# An antibody Fv and its interface with an anti-sigma factor antagonist

The starting design is an antibody Fv modelled against an anti-sigma factor antagonist from Verrucomicrobiota.

Target sequence: MQITKSEQGSWVVLTLVGKLDNTGAAELEAALLPLLTGGSVVLDFTEIEYVASSGFRALMVGLKQQTANQGRFVLAAMSEPVRRFFDIAGLGRVFKIVNTVQSVVDGGV

Starting design: VH: EVKLLESGGGLVKPGGSLKLSCTASGITISESRMSWVRQIPEKRLEWVASIYTSGVTSYPDSVAGRFTISRDNVRNILYLQMSSLRSEDTALYYCARGVFFDYWGQGTLVTVSS VL: DIVMTQAAFSNPVTLGTSASISCRSTKSLLYDDGPSSLYWYLQKPGQSPQLLIYQGSFRYSGVPNRFSSSGSGTDFTLRISRVEAEDVGVYYCAQKMERPYTFGGGTKLEIK

A model of the two together, with the target as the first chain:
């Protein structure tokens, strides 16, 4: 999996390419957890192909850490097929999910 | 609501060039992976190009160096520049949206013939 | 390249009965702890392809639950229970395990 960090306004943007399986989830945790210090972080799912149970676990760890640090943790830009992985996992209402990265930057959510 | 419409197909001689267009509405093409997939009439489908949201492009060996995928983000148009065309490039060319090819246009026919 | 193989025709079926369409890959499509990177598309007469199944067995939005996909890393089956007239067309399997992404030759569903 490829992970690219960028910044838009006060938001740190992580762009994810590939699969959040065991290997991808480990790579995500390594890149993500150091950033979850109470700021604003958005994950761009545009190029995500699949999310396995290990991927959901990594995202839950991230949400828990950022919540504990009173930061914002947002997932963005899921296609309908990707959104369905979250719905099937019973996690469709656990995360803040928005349609575009831009809407997060513009709306200050 | 998502609509993809290909154009620019036609008859061209071997060794010639042609530029296909895919006009999109209901989506912003810079916010999705976009692809070209071709279909030999009543036969198999073949992936021929992708452009990632980053702008990175990818091609199979069969067209690498001859085809170029690009986009105009202001006009919301996807392109396929084809050069050094061969008879085996004769096909119906579709543009397709996303990682999963969940939206397809109607296709534009390219015929490479003497 | 991963070769995807399908028979050109299904066994003819009576409306309201079930049909099965097979697909085989030359290489396992299984990832790490994920599903097979297998896709199914339907091309109805005179139409462009439409997505039915993604990532092994996930139905695309709006696809009826009478469509299901099963199989292991190299052998896959699309099953259609209670076949309807609108199910007529050519069914393509595809892999996105590795580039180049490849499609099967298509299987035409025939009604008796």
């Amino acid at each position: 999996m490829q992970i690219t960090k960028s910044e838009q306004g006060s938001w740190v943007v992580l762009t994810l390419v590939g699969k959040l399986d065991n290997t991808g989830a480990a790579e995500l945790e390594a890149a993500l957890l150091p950033l979850l210090t109470g700021g604003s972080v958005v994950l761009d799912f545009t190029e995500i192909e699949y999310v396995a149970s290990s991927g959901f676990r990594a995202l839950m760890v991230g949400l828990k850490q950022q919540t504990a640090n009173q930061g914002r943790f947002v997932l963005a830009a899921m296609s309908e097929p990707v959104r369905r992985f979250f719905d099937i996992a019973g996690l469709g209402r656990v995360f803040k999910i928005v349609n575009t990265v831009q809407s997060v930057v513009d709306g200050g959510v | 609501e998502v609509k993809l419409l290909e154009s620019g197909g036609g008859l061209v001689k071997p060794g010639g060039s042609l530029k296909l267009s895919c006009t999109a509405s209901g989506i912003t093409i810079s916010e999705s992976r976009m692809s070209w997939v071709r279909q030999i009439p009543e036969k198999r489908l073949e992936w021929v190009a992708s452009i990632y949201t980053s702008g990175v492009t990818s091609y199979p060996d069969s067209v690498a160096g001859r085809f170029t995928i690009s986009r105009d983000n202001v006009r919301n148009i996807l392109y396929l520049q084809m050069s050094s065309l061969r008879s085996e490039d004769t096909a119906l060319y579709y543009c397709a949206r996303g990682v999963f090819f969940d939206y397809w246009g109607q296709g534009t026919l390219v015929t490479v013939s003497s | 390249d991963i070769v995807m193989t399908q028979a050109a025709f299904s066994n003819p079926v009576t409306l309201g009965t079930s049909a099965s369409i097979s697909c085989r890959s030359t290489k396992s499509l299984l990832y790490d702890d994920g599903p097979s990177s297998l896709y199914w598309y339907l091309q109805k007469p005179g139409q462009s392809p439409q997505l039915l199944i993604y990532q092994g067995s996930f139905r695309y939005s709006g696809v009826p639950n009478r469509f299901s996909s099963s199989g292991s890393g190299t052998d896959f089956t699309l099953r259609i229970s209670r076949v309807e007239a609108e199910d007529v067309g050519v069914y393509y399997c595809a892999q996105k395990m590795e580039r180049p992404y490849t499609f099967g030759g298509g299987t035409k569903l025939e009604i008796k």

Binder residues carry H: or L: for the heavy or light chain, and unprefixed residues belong to the target. Numbering is sequential along each chain.

The heavy chain gathers around two target glutamates: H:Arg33, H:Tyr52 and H:Thr53 meet Glu47, while CDR-H3 rests against Glu49. In the light chain, CDR-L1 reaches the stretch from Lys19 to Thr23, and the CDR-L2 region covers Tyr50 and a helix bearing Pro81, Phe85 and Ile88.

All structures and outcomes here are computed, with no experiment behind them. Each trial is compared with the baseline, the best design up to that point.

## The helix face and the loops around Tyr50

In trial 1, L:Tyr54→Asp is predicted to be strongly unfavorable. This framework tyrosine lies against Pro81 and Phe85 and hydrogen-bonds to the Pro81 backbone. Aspartate still touches Pro81 and gains a salt bridge to Arg84, but that apparently cannot replace the hydrogen bond and the Phe85 contact.

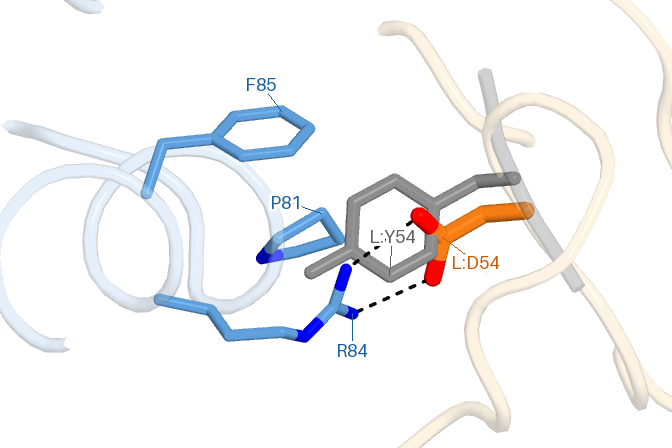
L:Tyr54→Asp near Pro81, Arg84 and Phe85, with the old side chain gray, the new one orange and target residues blue. Dashes in these pictures mark polar contacts in a single prediction; the discussion ignores those that don't recur across predictions.

With H:Val99→Ser + L:Phe58→Tyr in trial 2, the modelled association seems to deteriorate sharply. The valine rests on Glu47 and Glu49, and the phenylalanine on Tyr50, Phe85 and Ile88. Both swaps add polarity, but the variant cannot be placed reliably, and neither can be blamed alone.

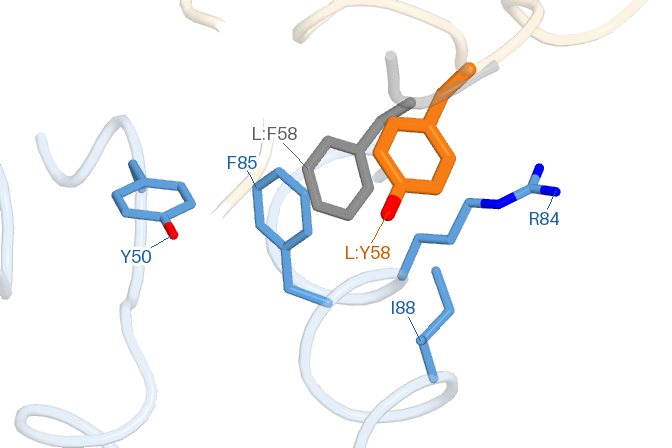
L:Phe58→Tyr with Tyr50, Arg84, Phe85 and Ile88.

Trial 3, L:Tyr60→Phe, is computed to be about binding-neutral. Either ring at this CDR-L2 position sits against Pro81, suggesting that the hydroxyl adds little. The baseline keeps tyrosine.

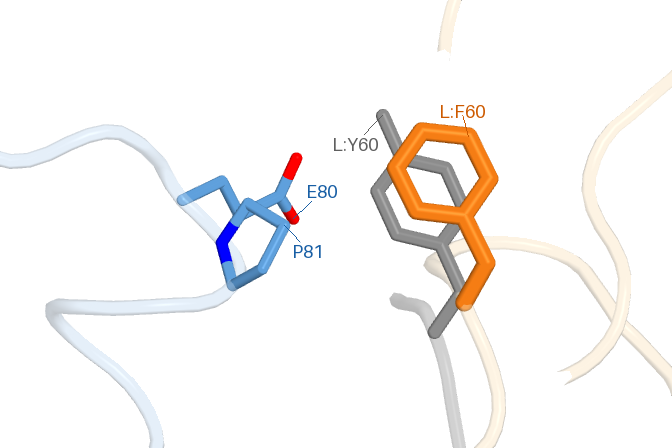
L:Tyr60→Phe beside Glu80 and Pro81.

For trial 4's L:Phe58→Glu variant, predicted affinity declines steeply. No dependable pose emerges, but a carboxylate is probably a poor partner for the largely nonpolar patch that the ring covers.

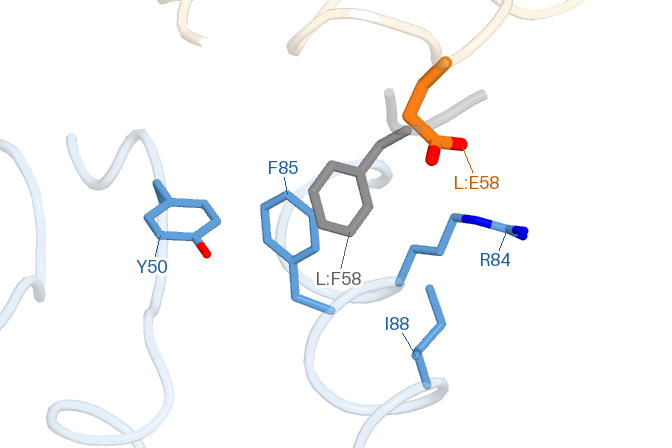
L:Phe58→Glu with Tyr50, Arg84, Phe85 and Ile88.

In trial 5, L:Gly34→Asn + L:Pro35→Asp leaves expected affinity essentially unaltered. In CDR-L1, the glycine grazes Tyr50, while its replacement finds no steady partner. The aspartate keeps proline's contact with Tyr50 and adds a hydrogen bond, but L:Asp32 loses its bonds to Thr23. These changes may cancel, and the pair is not kept.

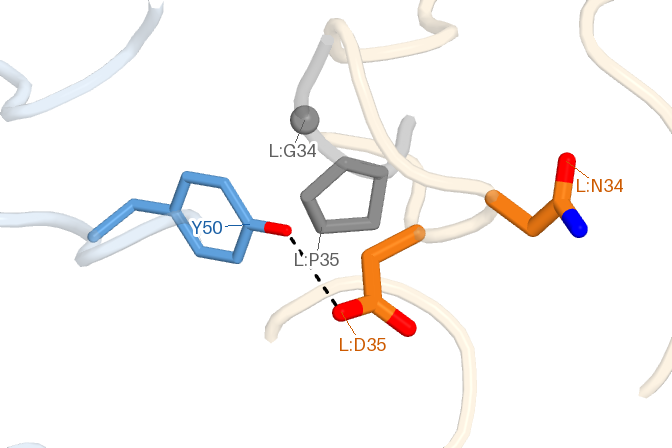
L:Gly34→Asn + L:Pro35→Asp beside Tyr50.

The L:Phe58→Met form in trial 6 is predicted to grip the target far less tightly. Its placement is uncertain. Methionine is nonpolar but flexible, so the patch around Phe85 may need a flat ring as well as hydrophobicity.

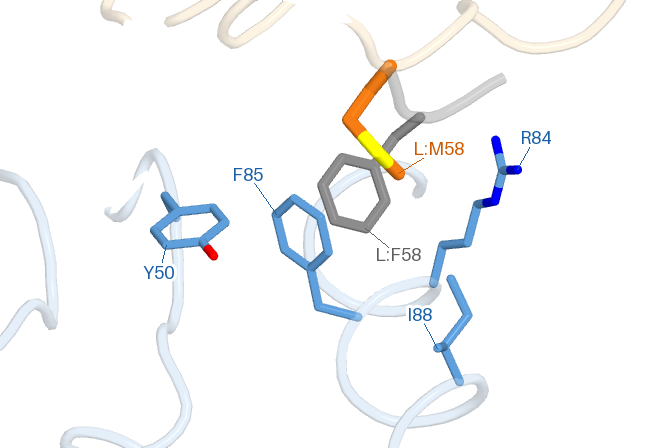
L:Phe58→Met with Tyr50, Arg84, Phe85 and Ile88.

Trial 7, L:Asp32→Pro + L:Tyr54→Pro, is modelled as highly unfavorable. The swaps remove side chains that hydrogen-bond to Asn22 and Thr23 and to Pro81, respectively. Proline could also distort the backbone, but with two changes and no reliable pose, the cause stays open.

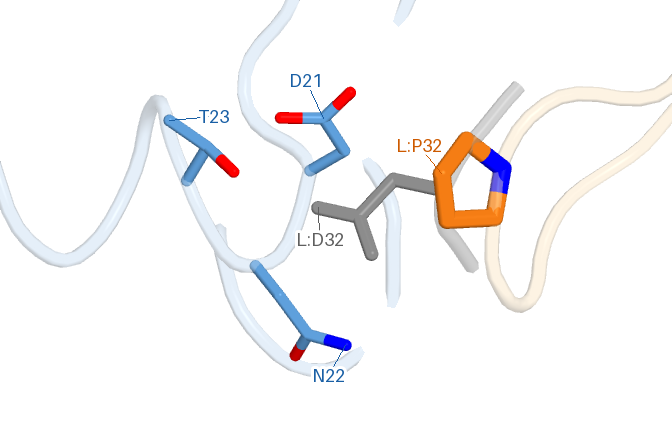
L:Asp32→Pro laid onto the earlier design's pose, near Asp21, Asn22 and Thr23.

With H:Phe100→Val in trial 8, the predicted association seems to deteriorate greatly. This CDR-H3 ring spans Glu49, Pro81 and Val82, linking a target loop to the helix. Valine is probably too short to do the same, although no trustworthy structure shows it.

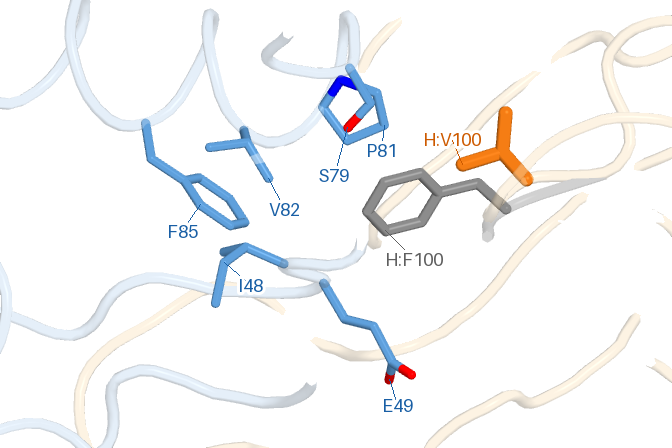
H:Phe100→Val among Glu49, Pro81, Val82 and Phe85.

Trial 9, L:Tyr54→Phe, is a large predicted loss for binding. The ring stays on Pro81, but the backbone hydrogen bond and the Phe85 contact disappear, just as with aspartate. Unlike the hydroxyl of L:Tyr60, this one has a partner on the target, and it may hold the ring in place.

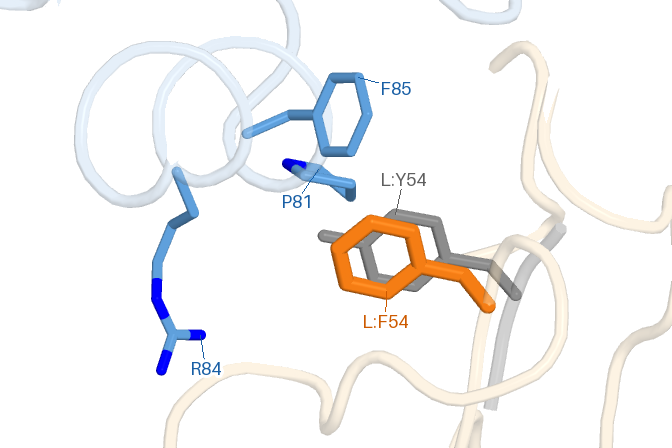
L:Tyr54→Phe near Pro81, Arg84 and Phe85.

For H:Ser32→Gly + L:Phe58→Leu in trial 10, computed affinity declines sharply. The CDR-H1 serine only brushes Thr46, and the variant has no convincing pose. Losing the ring beside Phe85 would fit the methionine result, though glycine could also loosen its own loop.

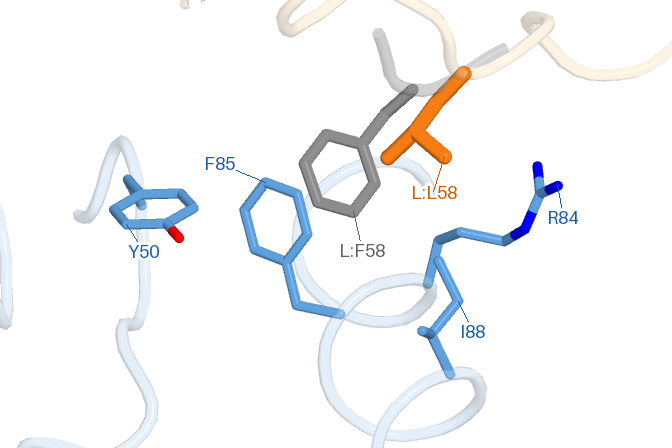
L:Phe58→Leu with Tyr50, Arg84, Phe85 and Ile88.

## Light-chain loops beside Tyr50 and Lys19

In trial 11, L:Pro35→Gly brings improved predicted affinity and becomes the baseline. Proline presses against Tyr50, whereas glycine hardly reaches it. Elsewhere, H:Arg33 gains a salt bridge to Glu49, H:Phe100 reaches Phe85, and L:Asp32 no longer sits close to the like-charged Asp21. A more flexible CDR-L1 may let the whole Fv settle differently.

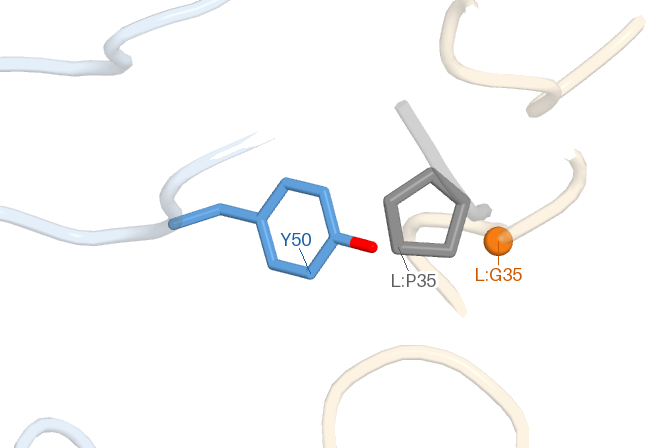
L:Pro35→Gly beside Tyr50.

The L:Met97→Trp form in trial 12 is expected to grip more tightly and is carried forward. Both residues at this CDR-L3 position hydrogen-bond to Lys19 through their own backbone, so the contacts do not explain the gain.

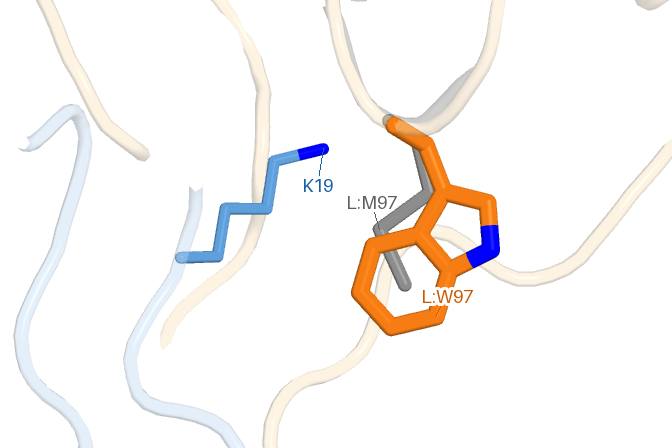
L:Met97→Trp beside Lys19.

## Around Glu47 and Glu49

Trial 13, H:Arg33→Tyr, is predicted to be very unfavorable. The CDR-H1 arginine forms salt bridges with Glu47 and Glu49 and hydrogen-bonds to the Glu47 backbone. Tyrosine makes no lasting contact, which suggests that this acidic pair needs a positive partner.

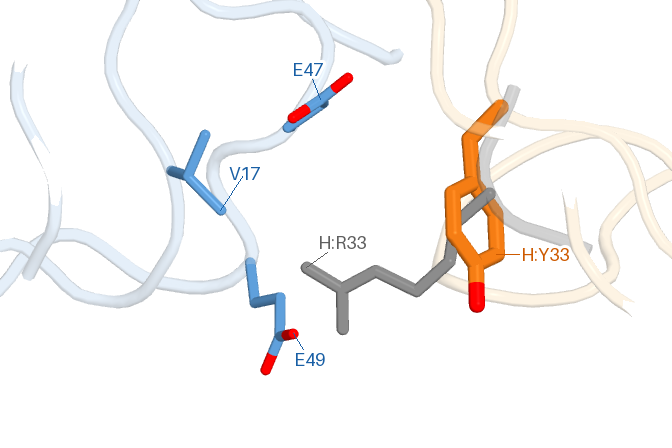
H:Arg33→Tyr with Val17, Glu47 and Glu49.

With L:Asp32→Leu + L:Gln55→Leu in trial 14, the modelled association seems to deteriorate severely. In the current baseline, the aspartate hydrogen-bonds to Ser54 and the Ser53 backbone. The glutamine bonds to the Glu49 backbone while lying against Tyr50 and Phe85. Leucine side chains cannot make these bonds, but the pose is unresolved and the two effects cannot be separated.

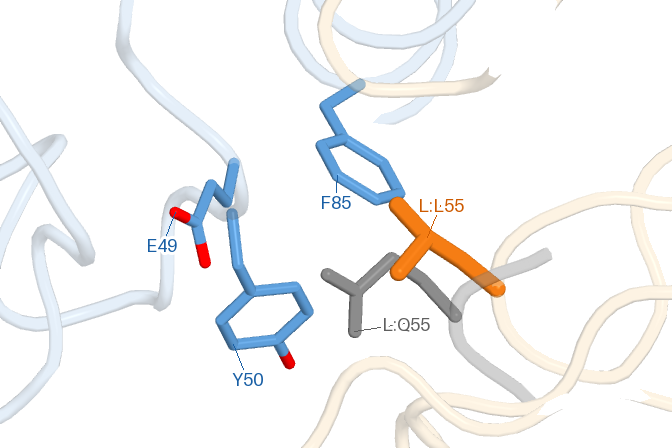
L:Gln55→Leu with Glu49, Tyr50 and Phe85.

Trial 15, H:Glu31→Gln, is roughly binding-neutral in the prediction and is not kept. Both residues merely skim Thr46, so the charge at this edge of CDR-H1 seems to matter little.

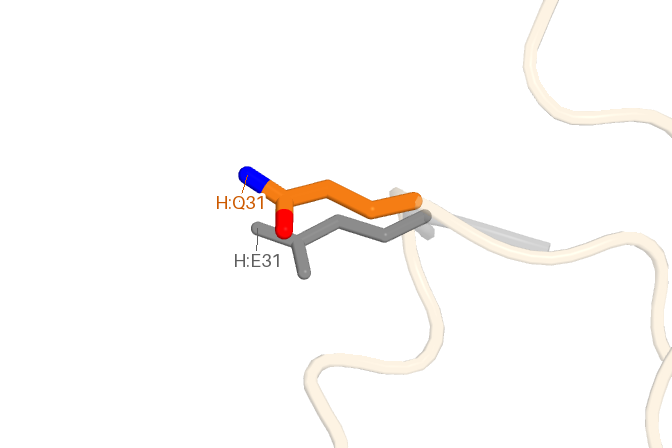
H:Glu31→Gln, with no target residue close enough to draw.

## The CDR2 regions of both chains

For H:Val56→Glu + L:Phe58→Tyr in trial 16, predicted affinity improves, and both swaps join the baseline. In CDR-H2, valine has no regular target contact, while glutamate just reaches Gln2. Tyrosine keeps the contacts that phenylalanine now makes with Arg84, Phe85 and Ile88.

Neither change clearly explains the gain. The same tyrosine appears in trial 2, so that loss may reflect H:Val99→Ser or the earlier baseline.

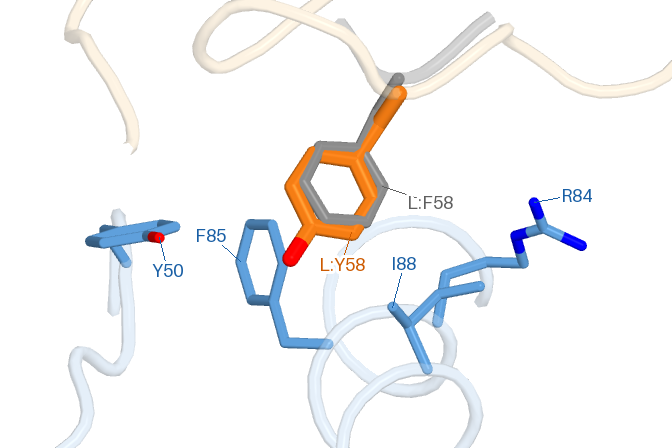
L:Phe58→Tyr with Tyr50, Arg84, Phe85 and Ile88.

In trial 17, L:Tyr54→Arg + L:Ser61→Thr leaves expected affinity heavily compromised. The serine only grazes Glu80, while the tyrosine engages Pro81 and Phe85. No reliable pose is available, but the earlier single swaps make losing the tyrosine the likelier cause.

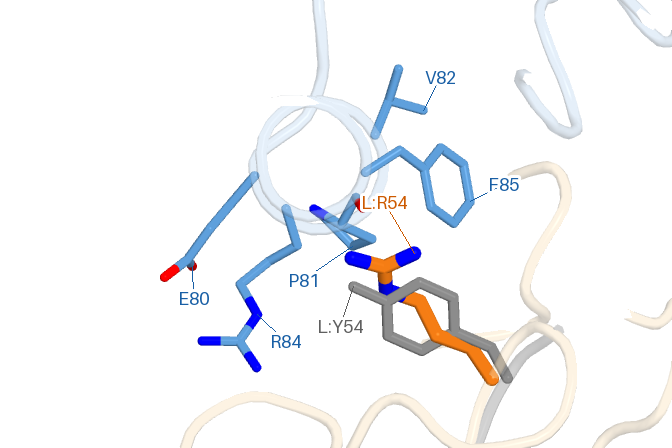
L:Tyr54→Arg laid onto the earlier design's pose, near Glu80, Pro81, Arg84 and Phe85.

## The interface as a whole

The best design carries L:Pro35→Gly + L:Met97→Trp + H:Val56→Glu + L:Phe58→Tyr. It is predicted to bind far better than the start, and its interface is modelled with confidence.

Final design: VH: EVKLLESGGGLVKPGGSLKLSCTASGITISESRMSWVRQIPEKRLEWVASIYTSGETSYPDSVAGRFTISRDNVRNILYLQMSSLRSEDTALYYCARGVFFDYWGQGTLVTVSS VL: DIVMTQAAFSNPVTLGTSASISCRSTKSLLYDDGGSSLYWYLQKPGQSPQLLIYQGSYRYSGVPNRFSSSGSGTDFTLRISRVEAEDVGVYYCAQKWERPYTFGGGTKLEIK

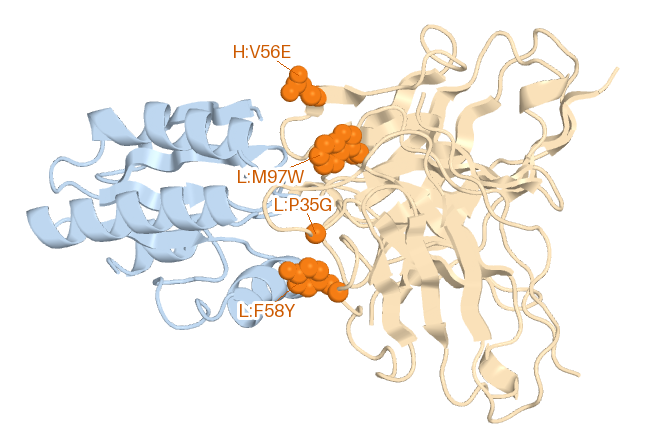
The final complex, with the target pale blue, the binder pale orange and side chains that differ from the start as orange spheres.

The predictions favor aromatic side chains against the target's helix: L:Tyr54 with its hydroxyl on the Pro81 backbone, H:Phe100 reaching from Glu49 to Phe85, and phenylalanine or tyrosine at L:58. They also favor the positive charge of H:Arg33 at Glu47 and Glu49. Glycine is preferred to proline at L:35, and tryptophan to methionine at L:97. The case for polar L:Asp32 and L:Gln55, for H:Val99 and for H:Glu56 is less certain, because it rests on paired swaps.

The changes to avoid, on these predictions, are replacing the three rings with aliphatic or charged side chains, removing the L:Tyr54 hydroxyl, and leaving the target's two glutamates without their arginine.